The target was a transcription factor NusA N-terminal domain-containing protein from an Actinomycetota bacterium.

Target sequence: MKLGSDIKQAIESLALDKGVDVDSMYEALVSAFRSAYMRIPGAAEEARVTLDPDSGEITVYAQELDVDGNVIKEWEPDISDSDLEE

Starting minibinder: NSSSSSSPFELLINAFAAASRAAADLVLRFGGRKLSKEEKIELIKDVFEDFRDIFEDLIIKYEDDEDERERLIRQLEREYREQMKEVRKLIQ

Computed backbone of the complex, before any changes:
Amino acid sequence: MKLGSDIKQAIESLALDKGVDVDSMYEALVSAFRSAYMRIPGAAEEARVTLDPDSGEITVYAQELDVDGNVIKEWEPDISDSDLEE
Amino acid sequence: NSSSSSSPFELLINAFAAASRAAADLVLRFGGRKLSKEEKIELIKDVFEDFRDIFEDLIIKYEDDEDERERLIRQLEREYREQMKEVRKLIQ
């Protein structure tokens, strides 16, 4: 999954011209993508999403946490049921 | 004279479209055959609304001119509707 260069250009322009907090913007986007994944039936109960600001690449990692909140397992979710045909 | 300059928020509308497309791809990639067509549309709609709210909040917080703020929010709403239209075509 990839955002492309449009979002990087927009965020950089807003930071320069309007003083938008870049880190907060990327955190909001990551949170929204994580929330989208978590709503899918069969999604893991915990997940981490990364967004590379340079490439625009989005990656989802399913997680298992211990009782203290430490990550004990992490894996890429199954895409065998994907509808994407490209 | 002062020429009308593009607001960086016009670039942000394009970024909203890109984020929306990436989110739809996420739902189709991980949800796929687990969801009916109606469930895909409803889930993607909820996700697009989350992105619209994020981008609308940026416009409200950082654009001080009331008329420009309203214009941008209307433009964002039009882009949300366009993105939903494209998703419905894709899933049909």

Nothing was measured experimentally; all structures and effects on binding were computed predictions.

The first design combined Pro8→Ser in the binder's first helix with Lys34→Arg in the following loop. Pro8 had rested against target Ser13, Leu14 and Asp17, and Lys34 against target Asp81. The pair was predicted to leave the binder better able to bind, and became the reference, the best design so far and the basis for subsequent replacements. Ser8 hydrogen-bonded to target Asp17, while Arg34 formed salt bridges with target Asp78 and Asp81 and bonded to the Pro41 backbone. Either polar gain may have helped.

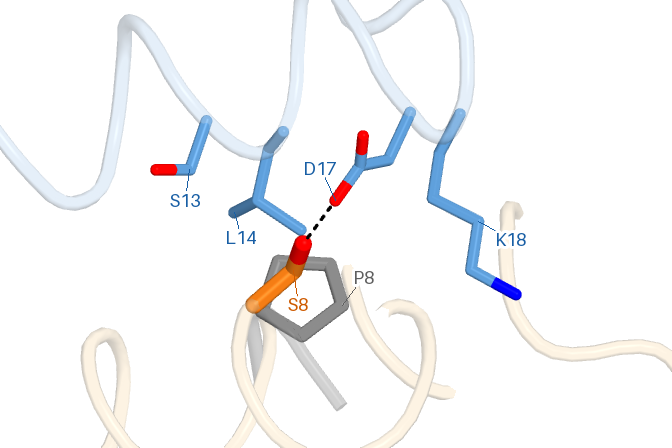
Pro8→Ser is shown with the old side chain gray, the new one orange, and target Ser13, Leu14, Asp17 and Lys18 blue. Only one of the repeated predictions is pictured each time, with dashes for its possible hydrogen bonds; only those that persist from model to model count as bonds in the text.

Ala18→Ser and Phe30→Tyr both fell in the first helix. Ala18 had grazed target Leu3, Gly4 and Ile7; Phe30 had nestled among target Met1, Tyr37, Val60, Pro77 and Ile79. The prediction was a probable improvement, and both were carried forward. Tyr30 kept the same partners, while Ser18 added a hydrogen bond to target Asp6, a plausible but unisolated contribution.

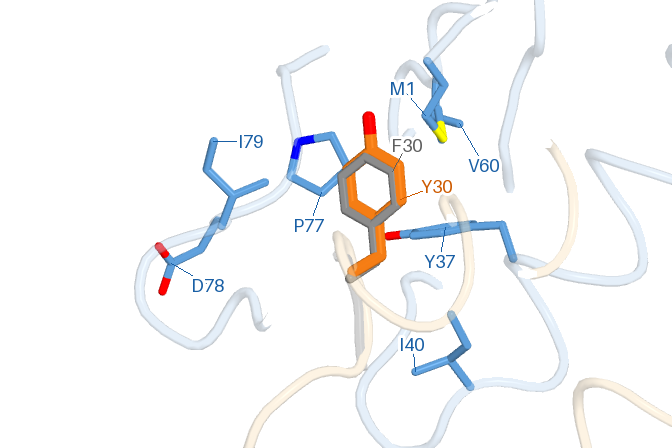
Phe30→Tyr is shown among target Met1, Tyr37, Val60, Pro77 and Ile79.

Leu26→Met altered a first-helix contact with target Met1, Phe33, Ala36 and Tyr37, and Leu43→Phe a second-helix contact with target Arg39 and Ile40. With both swapped in, the binder was predicted to end up weaker, and the reference stood. Met26 retained its partners, whereas Phe43 traded target Ile40 for Pro41. Leucine's shape may have fitted either site better.

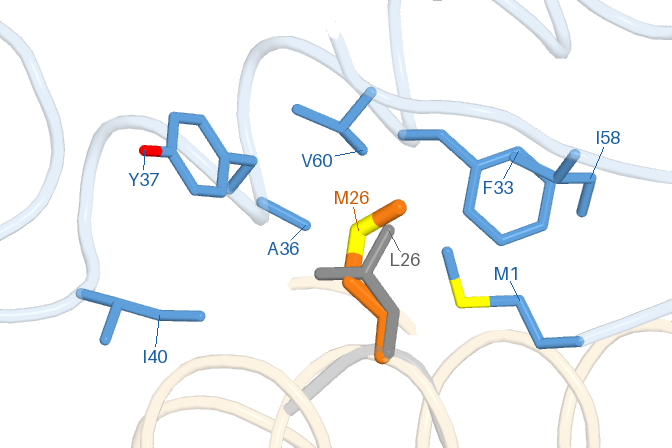
Leu26→Met is shown beside target Met1, Phe33, Ala36 and Tyr37.

Gly32→Arg replaced a loop residue that had skimmed target Asp81, Ser82 and Asp83. For predicted binding, this was detrimental. Arg32 only brushed target Ile79, and binder Leu28 lost its backbone hydrogen bond to target Asp83. Despite the nearby acids, glycine's small size or flexibility apparently mattered more than a positive charge.

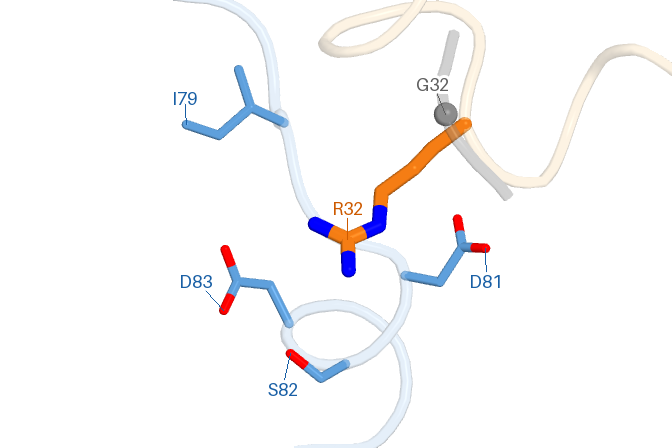
Gly32→Arg is shown near target Ile79, Asp81, Ser82 and Asp83.

Ala22→Phe in the first helix accompanied Ile54→Val in the second. Ala22 had touched target Phe33, and Ile54 target Met25 and Ala28. Modelled binding deteriorated sharply against the reference. Phe22 reached target Met1, Lys2, Leu3, Phe33 and Ile58, but binder Tyr30 lost target Met1, and Val54 scarcely reached target Ala28. Crowding by the ring, lost packing at position 54, or both could have been responsible.

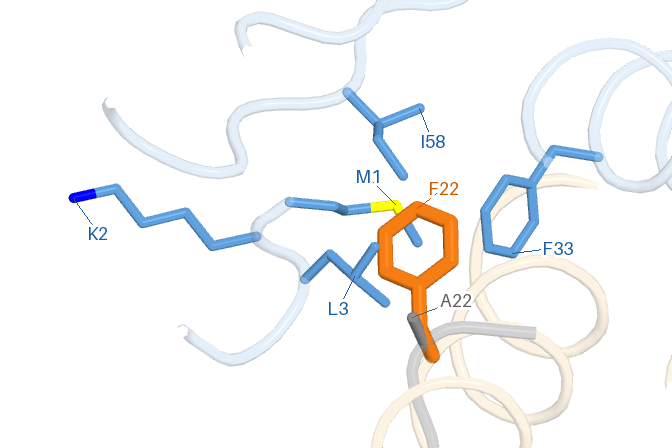
Ala22→Phe is shown among target Met1, Lys2, Leu3, Phe33 and Ile58.

Ala19→Val enlarged a first-helix residue in marginal contact with target Leu3, Ile7 and Phe33. This variant was expected to bind better, and became the reference. Val19 packed against target Leu3 and Ile7, suggesting that its additional methyl groups filled hydrophobic space that alanine had left open.

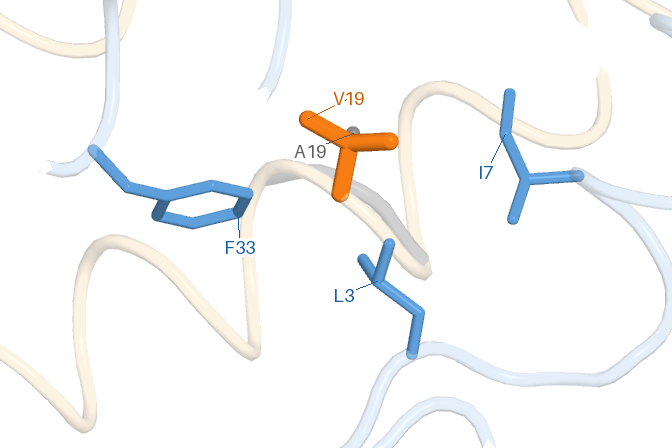
Ala19→Val is shown beside target Leu3, Ile7 and Phe33.

Tyr30→Glu replaced the first-helix ring lying among target Met1, Tyr37, Val60, Pro77 and Ile79, while Leu35→Met changed a loop contact with target Pro41. The computed result was a probable impairment, and a large one. Met35 still met target Pro41, but Glu30 touched only target Ile40. Exchanging an aromatic ring for a charge in a hydrophobic pocket seemed the likelier cause, although it was not tested alone.

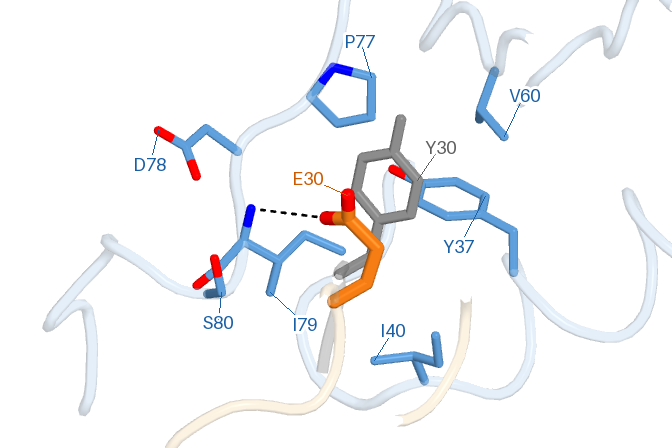
Tyr30→Glu is shown with target Tyr37, Ile40, Val60, Pro77 and Ile79.

Phe51→Lys changed a second-helix residue that had leaned on target Leu29, Ala32 and Phe33. The swap gave a weaker predicted binder. Lys51 still touched target Ala32 and Phe33 and hydrogen-bonded to the Leu29 backbone, which probably did not repay the cost of placing a charge in nonpolar surroundings.

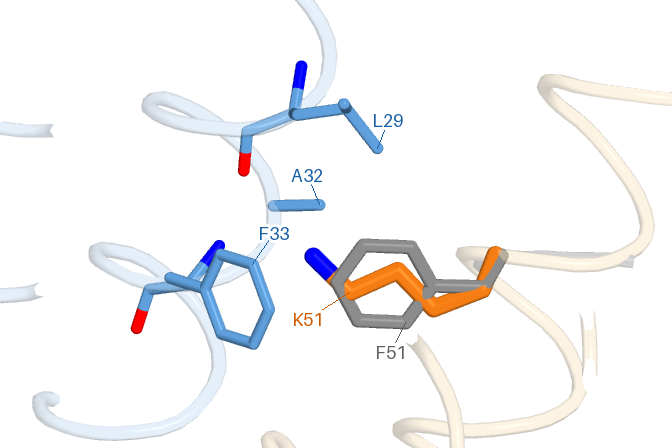
Phe51→Lys is shown beside target Leu29, Ala32 and Phe33.

Ser8→Lys in the first helix was paired with Arg33→Tyr in the loop. Ser8 had hydrogen-bonded to target Ser13 and Asp17, and Arg33 to the target backbone at Asp81 and Ser82. As far as modelled binding went, the pair was detrimental. Those bonds disappeared, Tyr33 bonded to target Ser80 instead, and binder Leu28 lost target Asp83. A loosened hold on the target's tail may have contributed.

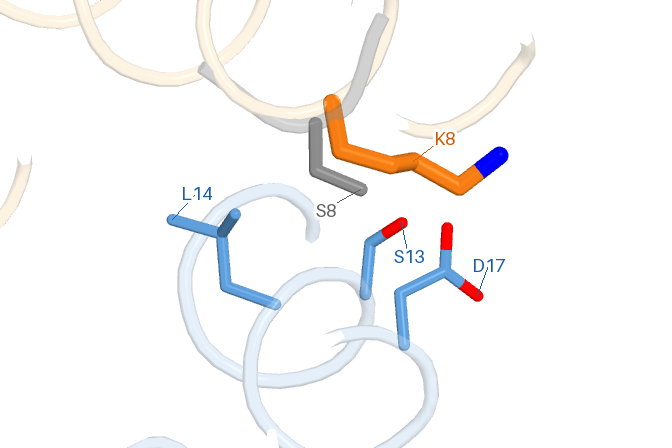
Ser8→Lys is shown near target Ser13, Leu14 and Asp17.

Asn14→Ile in the first helix and Gly32→Gln in the loop replaced residues that had only grazed the target, at Asp6 and at Asp81 to Asp83 respectively. Predicted binding fell below the reference. Neither new side chain made much contact, and the backbone bond between binder Leu28 and target Asp83 vanished again. The resemblance to Gly32→Arg pointed tentatively to the loss of glycine.

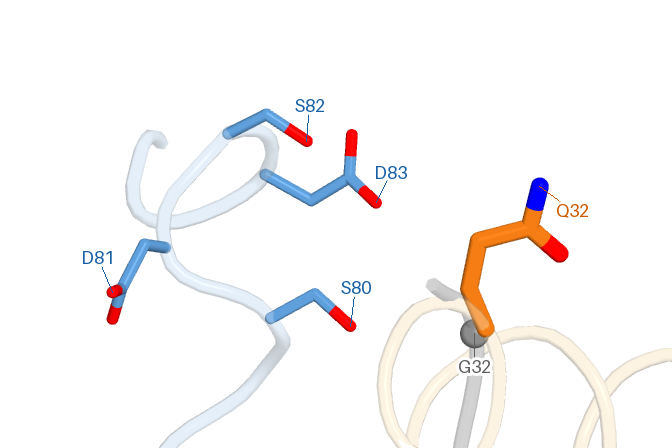
Gly32→Gln is shown near target Ser80, Asp81, Ser82 and Asp83.

Ser8→Ile removed the first-helix hydroxyl beside target Ser13 and Asp17, and Leu58→Val shortened a second-helix contact with target Val20 and Met25. The binder was predicted to be about as able to bind, and the reference was retained. Ile8 lay against target Ser13 and Leu14, and Val58 kept only target Met25. The serine's hydrogen bonds thus seemed dispensable, unless new salt bridges from binder Arg34 compensated.

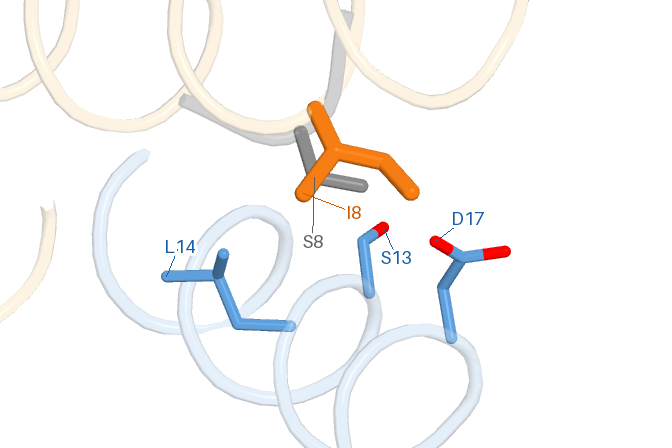
Ser8→Ile is shown beside target Ser13, Leu14 and Asp17.

Glu63→Met, in the loop after the second helix, replaced the salt-bridge partner of target Lys18. The prediction indicated probably no net change, and the replacement was not kept. Met63 found no steady contact. The bridge may have been worth little, as is common where water competes for charged groups.

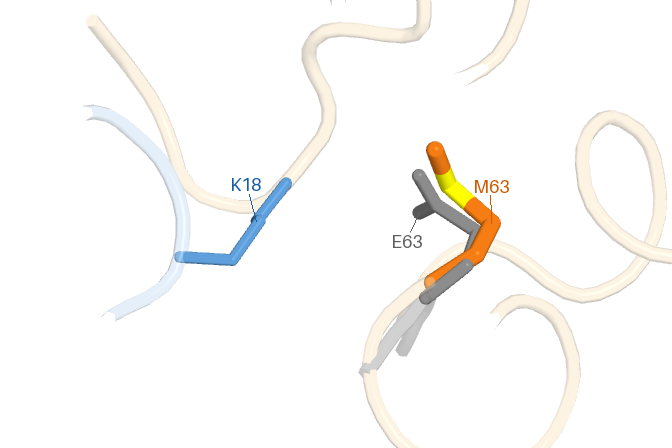
Glu63→Met is shown with target Lys18.

Phe51→Leu and Glu63→Arg revisited the second-helix contact with target Leu29, Ala32 and Phe33 and the loop's bridge to target Lys18. With both in place, the design was expected to bind much like the reference, which stood. Leu51 only brushed target Leu29 and Ala32, and Arg63 brought a like charge near target Lys18. These contacts did not readily explain the tolerance.

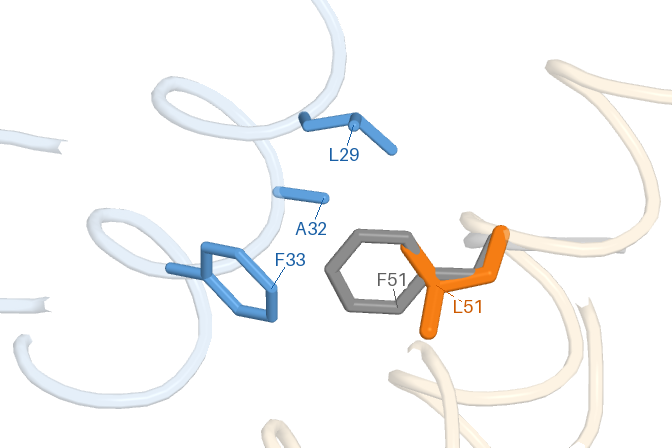
Phe51→Leu is shown beside target Leu29, Ala32 and Phe33.

Tyr62→Phe and Glu63→Gln lay where the second helix ended. Tyr62 had rested on target Lys18 and Val20, and Glu63 had paired with that lysine. For computed binding, the combination was neutral and was not adopted. Phe62 preserved the packing while Gln63 hardly reached the lysine, suggesting that neither the hydroxyl nor the charge was needed.

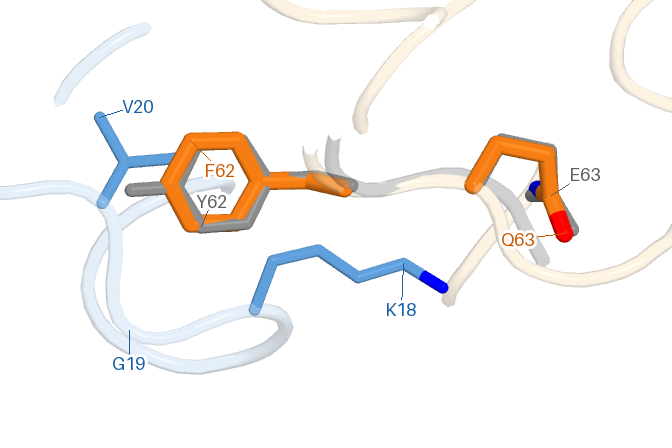
Tyr62→Phe and Glu63→Gln are shown near target Lys18, Gly19 and Val20.

Asp53→Ala changed a second-helix residue with no lasting target contact. Predicted binding held steady, as did the reference. Ala53 likewise made no consistent contact, presumably because the position lay outside the interface.

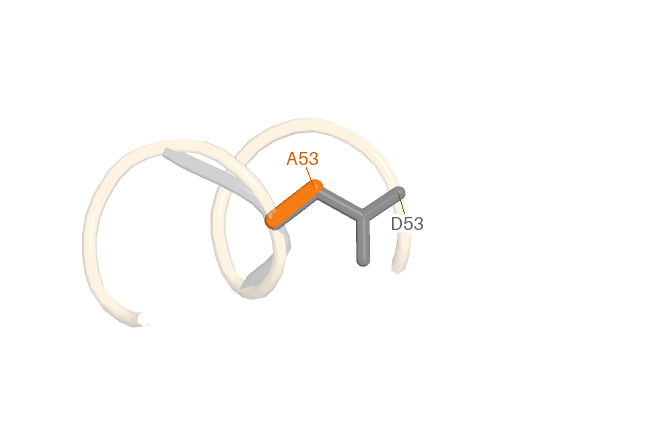
Asp53→Ala is shown with no target residue close enough to draw.

Leu11→Met in the first helix accompanied Phe51→Tyr in the second. Leu11 had touched target Ala10, and Phe51 target Leu29, Ala32 and Phe33. The pair was predicted to leave the binder less able to bind. Met11 additionally reached target Gln9 and Ser13, while Tyr51 kept its packing and hydrogen-bonded to the target backbone at Leu29 and Phe33. As with lysine, burying a polar group here may have been costly, though Met11 could not be excluded.

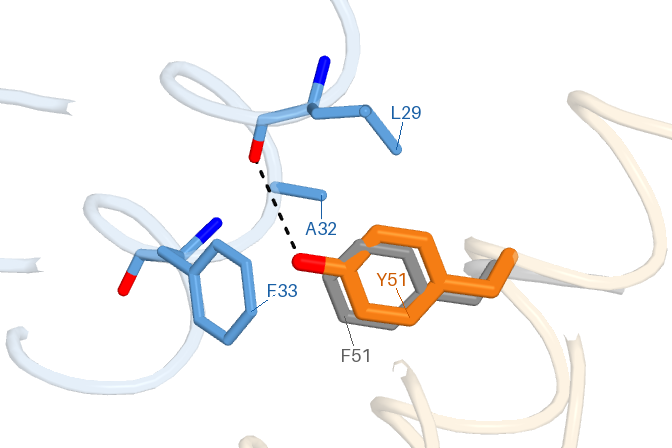
Phe51→Tyr is shown beside target Leu29, Ala32 and Phe33.

Ala22→Glu changed the first-helix contact with target Phe33, and Leu58→Ala the second-helix contact with target Val20 and Met25. The modelled result was a probable draw with the reference. Glu22 lay along target Lys2, Leu3 and Phe33 and bonded to the Lys2 backbone, while Ala58 retained only target Met25. Both replacements may have been harmless, or their effects may have cancelled.

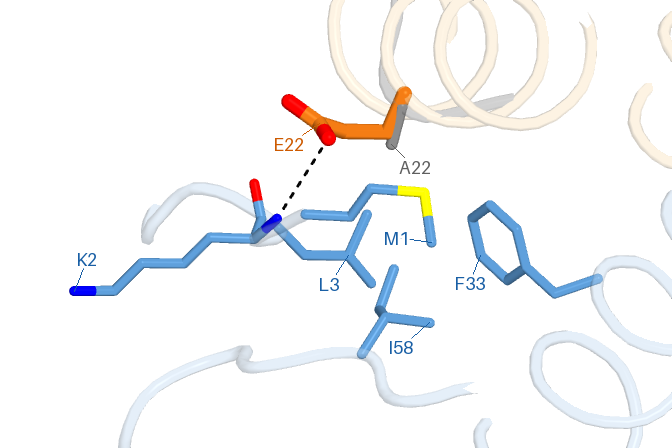
Ala22→Glu is shown among target Met1, Lys2, Leu3, Phe33 and Ile58.

The best design overall carried Pro8→Ser, Ala18→Ser, Ala19→Val, Phe30→Tyr and Lys34→Arg. It was predicted to bind far better than the starting design, through a confidently modelled interface.

Final sequence: NSSSSSSSFELLINAFASVSRAAADLVLRYGGRRLSKEEKIELIKDVFEDFRDIFEDLIIKYEDDEDERERLIRQLEREYREQMKEVRKLIQ

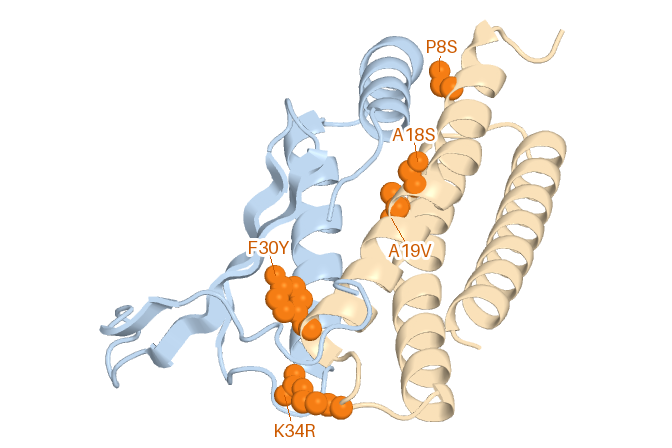
The final complex is shown with the target pale blue, the binder pale orange, and side chains differing from the start as orange spheres.

Overall, the predictions favored a hydrophobic binder face with polar edges. At its center, binder Val19 met target Leu3 and Ile7, binder Leu26 covered target Phe33, Ala36 and Tyr37, and an aromatic ring at binder position 30 occupied the pocket around target Val60 and Ile79. Binder position 51 suited a nonpolar side chain, either phenylalanine or leucine. At the edges, binder Ser8, Ser18 and Arg34 faced target aspartates, although only Val19 was shown to improve predicted binding on its own. Binder Gly32 appeared to preserve backbone pairing with the target's acidic tail, whereas binder positions 53, 58, 62 and 63 tolerated the replacements tried.

The predictions disfavored long side chains at binder position 32 and polar groups at 51. Less certainly, because the evidence came from paired replacements, they also disfavored a charge at 30, a bulky ring at 22, 33 or 43, and a shorter side chain at 54. Additional contacts alone did not ensure better predicted binding.